The target is an Imm70 family immunity protein from Pseudomonadota.

Target sequence: MTIALKQENVITEIGPGGILHSLCSTIAYRLESGKWGEKYPLIMNGLYQGMLGQKDAGLALAEMQAIKEGLSQLKLDQVIWDIENPLQLPPWGLNVGGDLKNIDSYYVTTSGRNLVNEIIDNLESLKEFGGTLEIISYDGRPPVL

Starting binder sequence: MSEEEREETRKVMMIFIHLVRRGNPRVYVEDKEMKLKVLLAFLMAFEGVSEEEAERYRELYERNPERFREEIRRIAEESGSEEFKKLYNVLMQ

Predicted structure:
């Protein structure tokens, strides 16, 4: 299943839902001591499980920037693929080039973009231009003019 | 076009531009009608198309979509605006 971020009529493709679930599992397990949404409720409960309005965009953006900083301090072997199975490894393993890499750069969209940055870009857009931001199931077929 | 439609179109256009400027190649406008409105707004903003000309393009789309696509593609190909070309390519994918 492919998911996307939606703000008003504008859709940003993310990719398989498993990648987003892993990102949120890692946040909950590593940055929230296993207590989902305790530190970052607007991201973990608002965006991931519901929707955000413009009034919450500033605080959600601050949450996501703190998350980005926290993930940048985690090594790739600290990825949690599924919070219900914390020992499960990512499908691609932990292939790194030999230098220390962090989890901030690990999660990418189908188009190869940094997923954390993509969420930040969408939260900035929500803050500046308004409306609501939510995660949707997306079949990947845009309308053709 | 009502002022409300113009403001809604502008909001969608600005969100789209913001995300494309960040380098995202996979940004879409969900609704076909809104997609057309955003395309015409790009023509007005970047290519100097008047509101009256934009309405004639809308009518052309309804009457002969194939010719519409050919004319818009030519405009994009001949445009001196690299930003319009990029926005066009992402919007029309």
């Amino acid at each position: 299943m492919t998911i996307a971020l939606k703000q008003e009529n504008v859709i940003t493709e993310i990719g398989p839902g498993g990648i987003l679930h892993s990102l949120c599992s890692t946040i909950a397990y590593r940055l929230e001591s296993g207590k989902w949404g305790e530190k970052y409720p607007l991201i973990m409960n608002g965006l991931y499980q519901g929707m955000l309005g413009q009034k919450d965009a500033g605080l959600a953006l601050a949450e996501m920037q703190a998350i980005k900083e926290g993930l940048s301090q985690l090594k790739l072997d600290q990825v949690i693929w599924d919070i219900e199975n914390p020992l499960q490894l990512p499908p691609w393993g932990l292939n790194v080039g030999g230098d220390l890499k962090n989890i901030d750069s690990y999660y990418v969209t189908t188009s190869g973009r940094n997923l954390v940055n993509e969420i930040i870009d969408n939260l900035e857009s929500l803050k500046e231009f308004g409306g609501t931001l939510e995660i949707i199931s997306y079949d990947g077929r845009p309308p053709v003019l | 076009m009502s002022e409300e439609e113009r403001e809604e179109t502008r909001k969608v256009m600005m969100i789209f531009i913001h995300l494309v400027r960040r380098g995202n190649p996979r940004v879409y406008v969900e609704d076909k009608e809104m997609k057309l409105k955003v395309l015409l707004a790009f023509l007005m903003a970047f290519e100097g198309v008047s509101e009256e000309e934009a309405e004639r393009y809308r009518e052309l789309y309804e009457r002969n979509p194939e010719r519409f696509r050919e004319e818009i593609r030519r405009i994009a190909e001949e445009s001196g605006s690299e930003e319009f070309k990029k926005l066009y390519n992402v919007l029309m994918q």

Every structure and every effect on binding described here is a computer prediction, not a measurement.

What does K32R do in the binder's second helix? Predicted affinity stays about level. The lysine only grazes the target's tail, P143, V144 and L145, whereas the arginine makes a hydrogen bond to the V144 backbone. Meanwhile, the binder's D31 loses a backbone hydrogen bond to target N9, so gain and loss may cancel. The starting design stands.

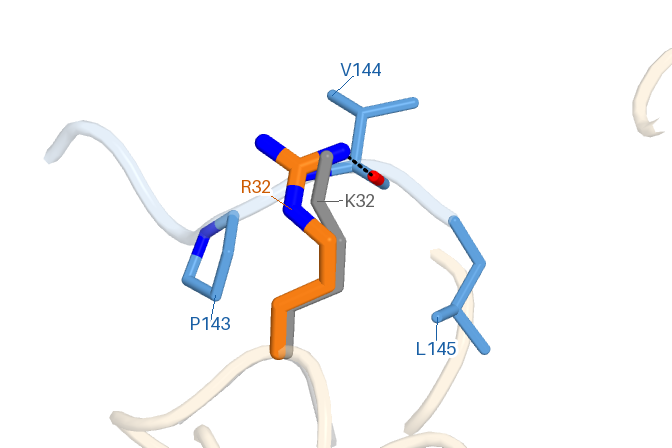
K32R is shown beside target P143, V144 and L145, with the old side chain in gray, the new one in orange and target residues in blue. Dashes in these pictures mark polar contacts in a single prediction; the description keeps to bonds found in a majority of the models.

What happens when a nearby loop residue is shortened by one carbon, with E30D? The replacement is predicted to boost binding. Aspartate keeps the glutamate's salt bridge to target K6, its backbone pairing with N9 and its contact with I11, and it adds packing and another hydrogen bond to N9. The shorter acid seems to fit more snugly here, even though the binder's R26 and D31 lose backbone hydrogen bonds to target E13 and N9, respectively. With D30, this becomes the best design so far.

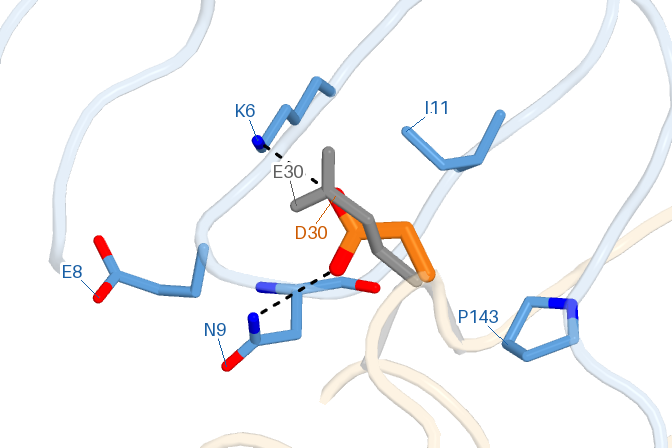
E30D is shown with target K6, E8, N9, I11 and P143.

How does the end of the binder's first helix respond to R22W? Predicted affinity falls sharply. The arginine forms salt bridges with target D121 and E124. Tryptophan gives up both and touches S125, while keeping the contact with D121 and the backbone hydrogen bond to R113. Farther along the helix, the binder's K11, V12 and I15 lose contacts with target E8, N9 and Q7, and R10 and M14 make new ones. The bulky ring may be shifting the whole helix, and R22 stays.

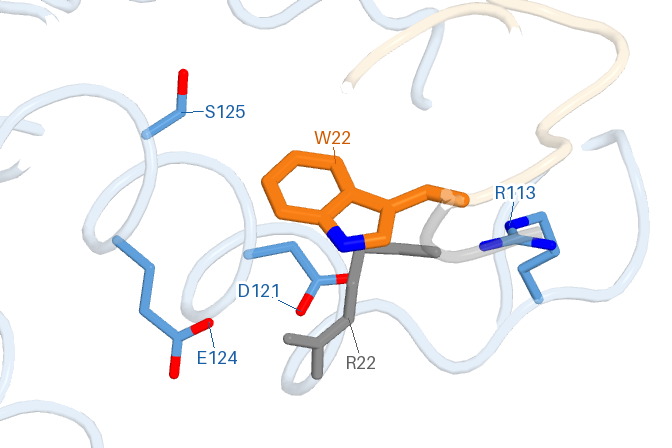
R22W is shown with target R113, D121, E124 and S125.

And a smaller ring with a hydroxyl group, R22Y? This too is predicted to diminish binding greatly. Tyrosine makes a hydrogen bond to the backbone of target D121, but the salt bridges go, as do the same contacts of binder K11, V12 and I15. The binder's R10 finds partners in target E8 and F129, while its E7 comes close to the like-charged E8. Both rings seem to unseat the helix in a similar way, and the arginine is kept.

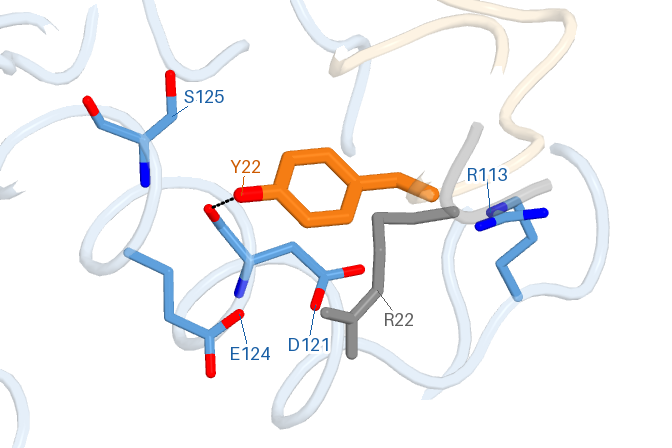
R22Y is shown with target R113, D121, E124 and S125.

What comes of V27F, on the binder's strand? Modelled affinity drops. Valine just brushes target V10 and I11, and phenylalanine reaches far enough to rest against V10. However, the binder's L19 loses its contacts with target D121 and N122. The ring may crowd the space beside the first helix, making one contact at the expense of others. The best design so far retains V27.

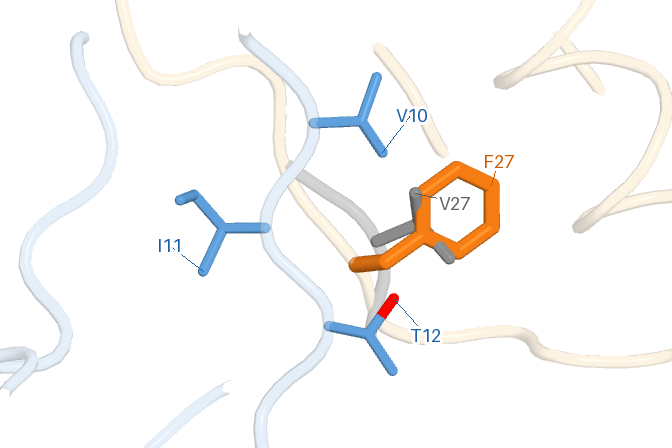
V27F is shown with target V10, I11 and T12.

How does a flexible, uncharged side chain fare at position 22, with R22M? Predicted binding is essentially unchanged, and the replacement is not adopted. Methionine keeps the backbone hydrogen bond to target R113 and lies against D121, but it cannot form either salt bridge. That helps us interpret the aromatic replacements: since the charge can go at little cost, their bulk and rigidity are the likelier trouble.

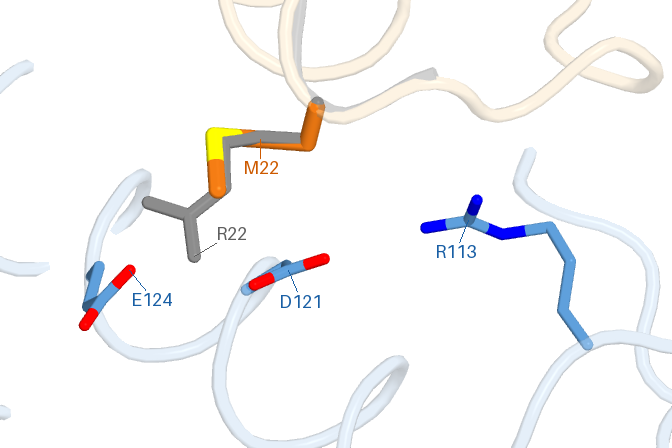
R22M is shown with target R113, D121 and E124.

What about L19H, one turn earlier in the same helix? Predicted affinity rises. Leucine sits against target D121 and N122, and histidine keeps both while also reaching T12. A flat, polar ring plausibly suits these polar neighbors better than a purely hydrophobic side chain does. Elsewhere, the binder's V27 settles against target T12 and its K11 against F129, although R22 loses both salt bridges. H19 joins D30 in the best design so far.

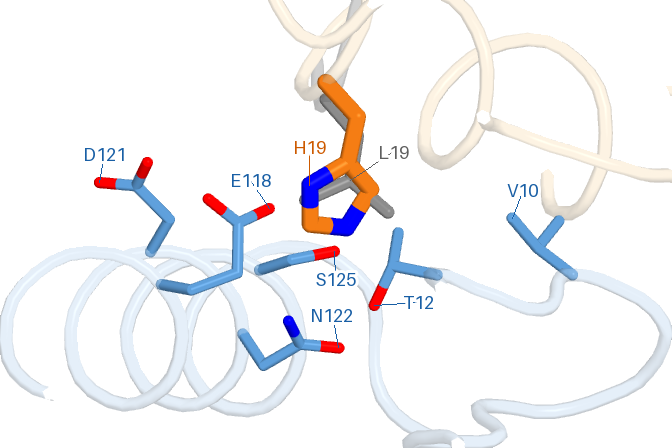
L19H is shown with target V10, T12, E118, D121, N122 and S125.

What if the side chain at position 27 is removed altogether, with V27G? The step is predicted to diminish binding. Valine now rests on target T12, whereas glycine makes only glancing contact with I11 and T12. The binder's adjacent P25 and R26 lose their packing with target S111 and E13, though Y28 gains P143 and R22 recovers its bridge to E124. Glycine probably leaves a gap and loosens the strand. Valine stays, and its intermediate size appears to fit better than either extreme.

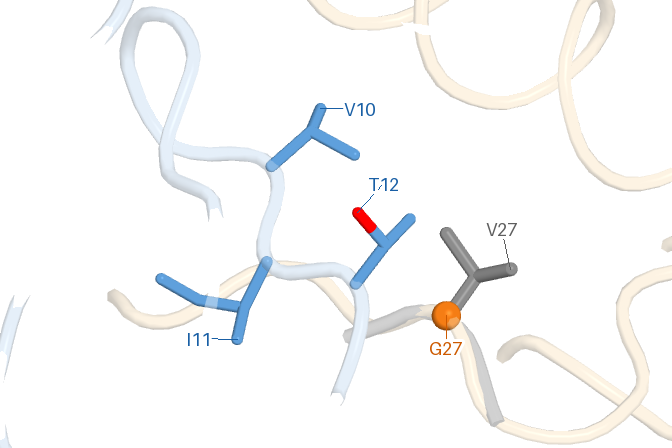
V27G is shown with target V10, I11 and T12.

What is the effect of Y61H, in the binder's third helix? Computed affinity hardly moves. Tyrosine leans on L145, the target's last residue, and histidine does the same while adding a hydrogen bond to its backbone. The binder's K32 also gains contact with target P143 and L145, and its L36 with L145. These additions do not explain the flat result, but either ring evidently serves. Y61 remains.

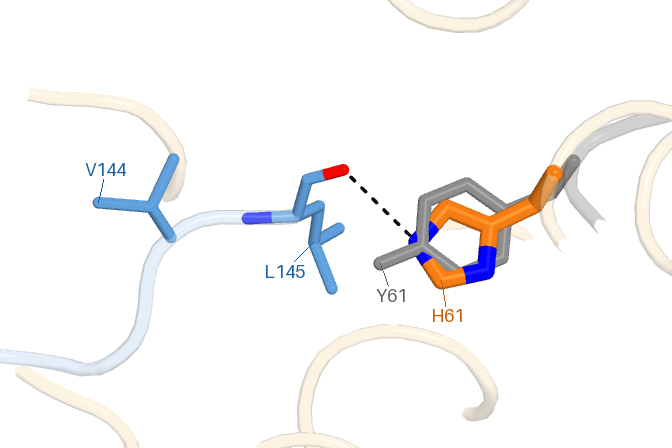
Y61H is shown with target V144 and L145.

How does an acid do at position 19, with H19D? Predicted affinity falls steeply. Histidine spans target T12, D121 and N122, but aspartate holds only T12. The binder's H18 also loses its hydrogen bond to the D121 backbone, and the return of R22's salt bridges does not make up for the losses. Unlike leucine or histidine, aspartate brings a negative charge near target E118 and D121, so repulsion and short reach are likely causes. H19 is retained.

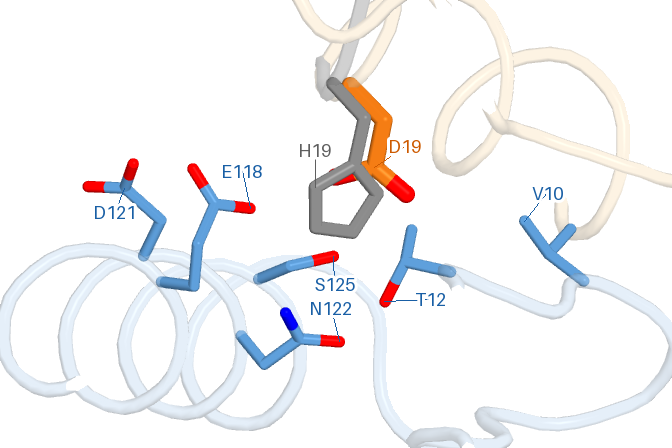
H19D is shown with target V10, T12, E118, D121, N122 and S125.

Where does L39F, in the binder's second helix, take us? The prediction for binding is much the same. Leucine only skims target L145, and phenylalanine makes no lasting contact with the target at all. The binder's K11 slips off target F129, with no evident cost. Position 39 seems too peripheral for a larger hydrophobic group to help, and it stays leucine.

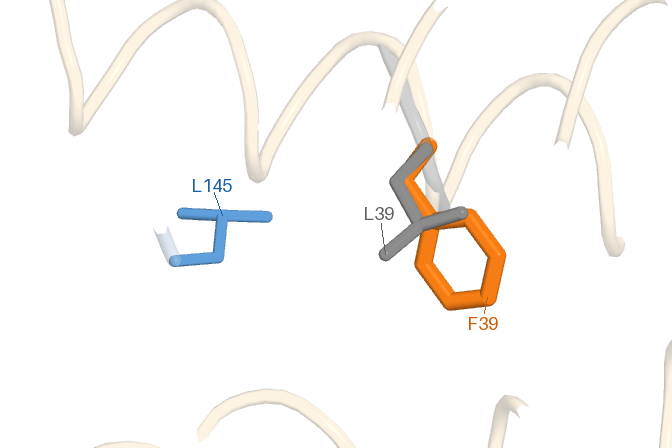
L39F is shown with target L145.

What follows from trading a charge for a hydrophobic side chain in the binder's loop, with D31I? Predicted affinity holds steady. Aspartate and isoleucine alike sit at the fringe of target N9 and P143, and binder K11 again leaves target F129. Compare position 30, where a small change to a well-engaged residue matters: next door, a drastic change has little effect, presumably because the side chain is scarcely involved. D31 is left in place.

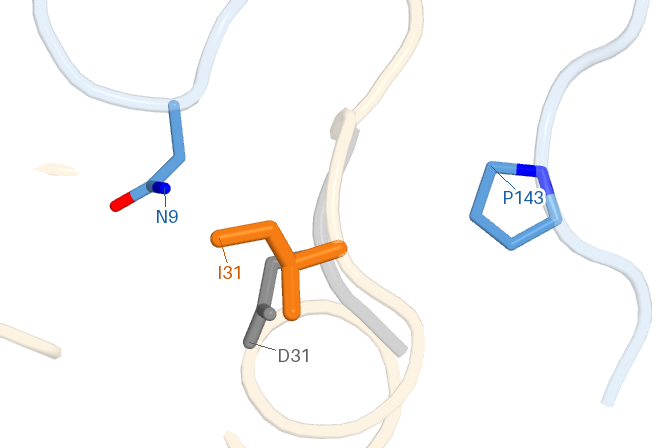
D31I is shown with target N9 and P143.

How does R22M behave now that H19 is present? Once more, predicted binding is about the same. The arginine already lacks its salt bridges in this design, and methionine reproduces what is left, the backbone hydrogen bond to target R113 and the contact with D121. The binder's K11 and R26 lose packing with target F129 and E13. R22 is kept, though a long, flexible side chain again seems sufficient.

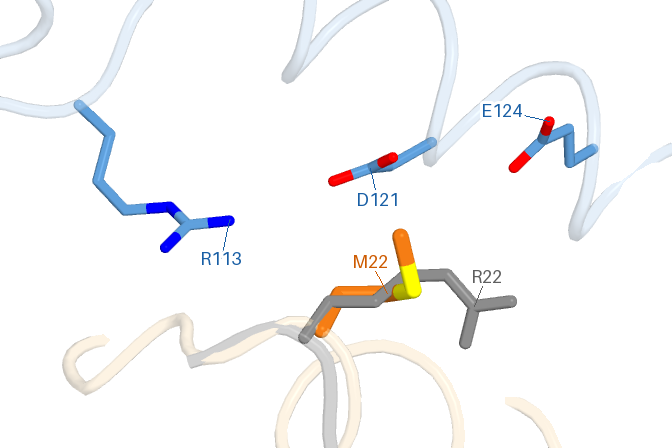
R22M is shown in the H19 design with target R113, D121 and E124.

What does N24Y bring to the loop after the binder's first helix? Modelled affinity shows no real change. Asparagine lies against target R113 and makes a hydrogen bond to E118. Tyrosine spreads across R113, E118 and D121, with hydrogen bonds to D121 and the E118 backbone, and binder P25 gains contact with R113. However, binder H19 loses target D121 and K11 loses F129. The ring may partly displace an existing interaction, which would offset its gains. N24 stays.

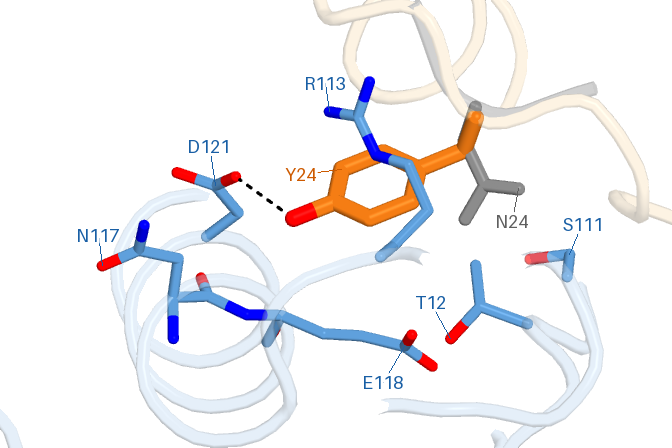
N24Y is shown with target T12, S111, R113, N117, E118 and D121.

What happens when a residue in the binder's first helix is exchanged for its isomer, with I15L? Binding is predicted to weaken. Both side chains touch target Q7, E8, V10 and F129. Binder K11 loses F129, but that also happens in steps with no penalty, so the contacts do not explain this outcome. Isoleucine, which branches closer to the backbone, may simply fill the site better, and it is retained.

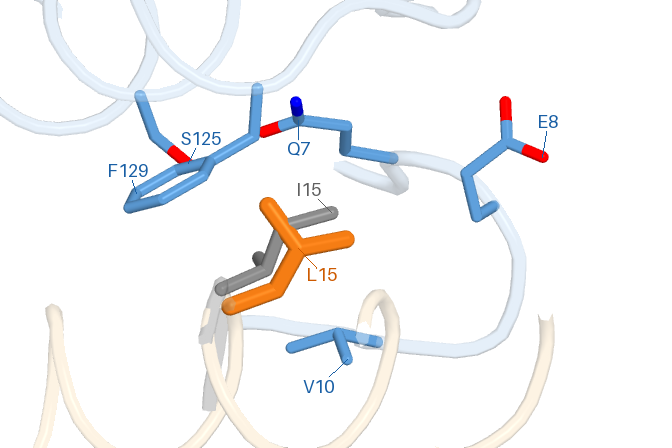
I15L is shown with target Q7, E8, V10, S125 and F129.

And what about reversing a charge on that helix, with K11E? Predicted affinity is little affected. Lysine rests against target E8 and F129, while glutamate loses that packing and places its negative charge near E8. We might expect a penalty, but at this apparently peripheral site water may screen the repulsion. The design keeps K11.

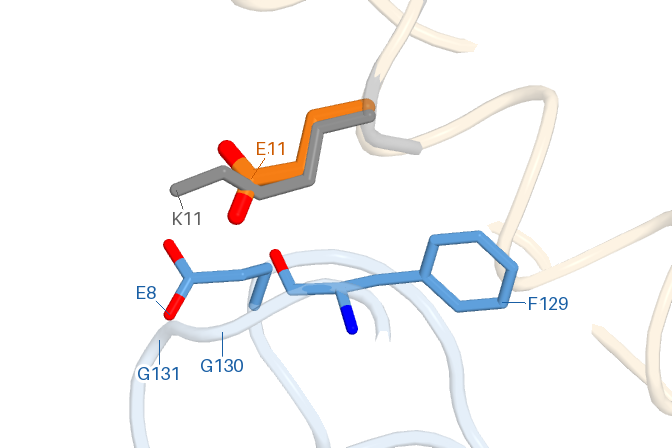
K11E is shown with target E8, F129, G130 and G131.

The best design overall carries E30D and L19H. Its predicted binding is far stronger than that of the starting design, and its interface is modelled with confidence.

Final binder sequence: MSEEEREETRKVMMIFIHHVRRGNPRVYVDDKEMKLKVLLAFLMAFEGVSEEEAERYRELYERNPERFREEIRRIAEESGSEEFKKLYNVLMQ

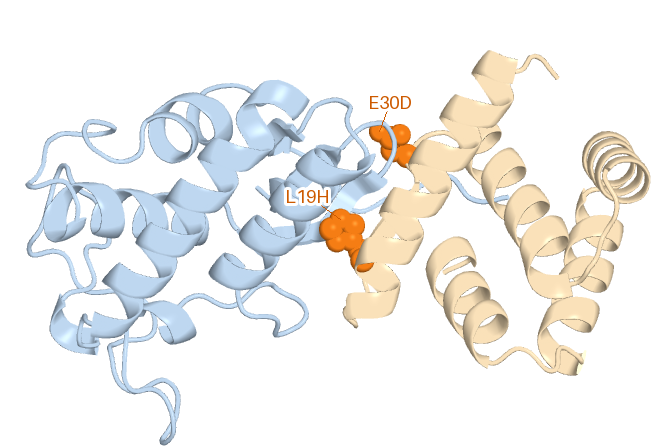
The final complex is shown with the target in pale blue, the binder in pale orange and the replaced side chains, H19 and D30, as orange spheres.

So what does this target want from a binder? Along its N9 to E13 stretch, the predictions favor a short acid at binder position 30, engaging target K6 and N9, and a compact valine at 27 against T12. On the binder's first helix, they favor isoleucine at 15, between target V10 and F129, and histidine at 19, spanning T12, D121 and N122. Position 22 accepts a long, flexible side chain, charged or not.

Other binder residues carry the interface but are never varied, so their preferences are unknown. Y28 pairs its backbone with target I11 and touches Y138 and P142, H18 sits against the target helix from D121 to F129, and K35, R69 and M92 hold the target's tail.

The predictions argue most strongly against large aromatic rings at binder position 22 and aspartate at 19, and also against phenylalanine or glycine at 27 and leucine at 15. The replacements tried at 11, 24, 31, 32, 39 and 61 make little difference, even when they add hydrogen bonds. Predicted binding appears to depend most on a good fit at the central positions, without disturbing their neighbors.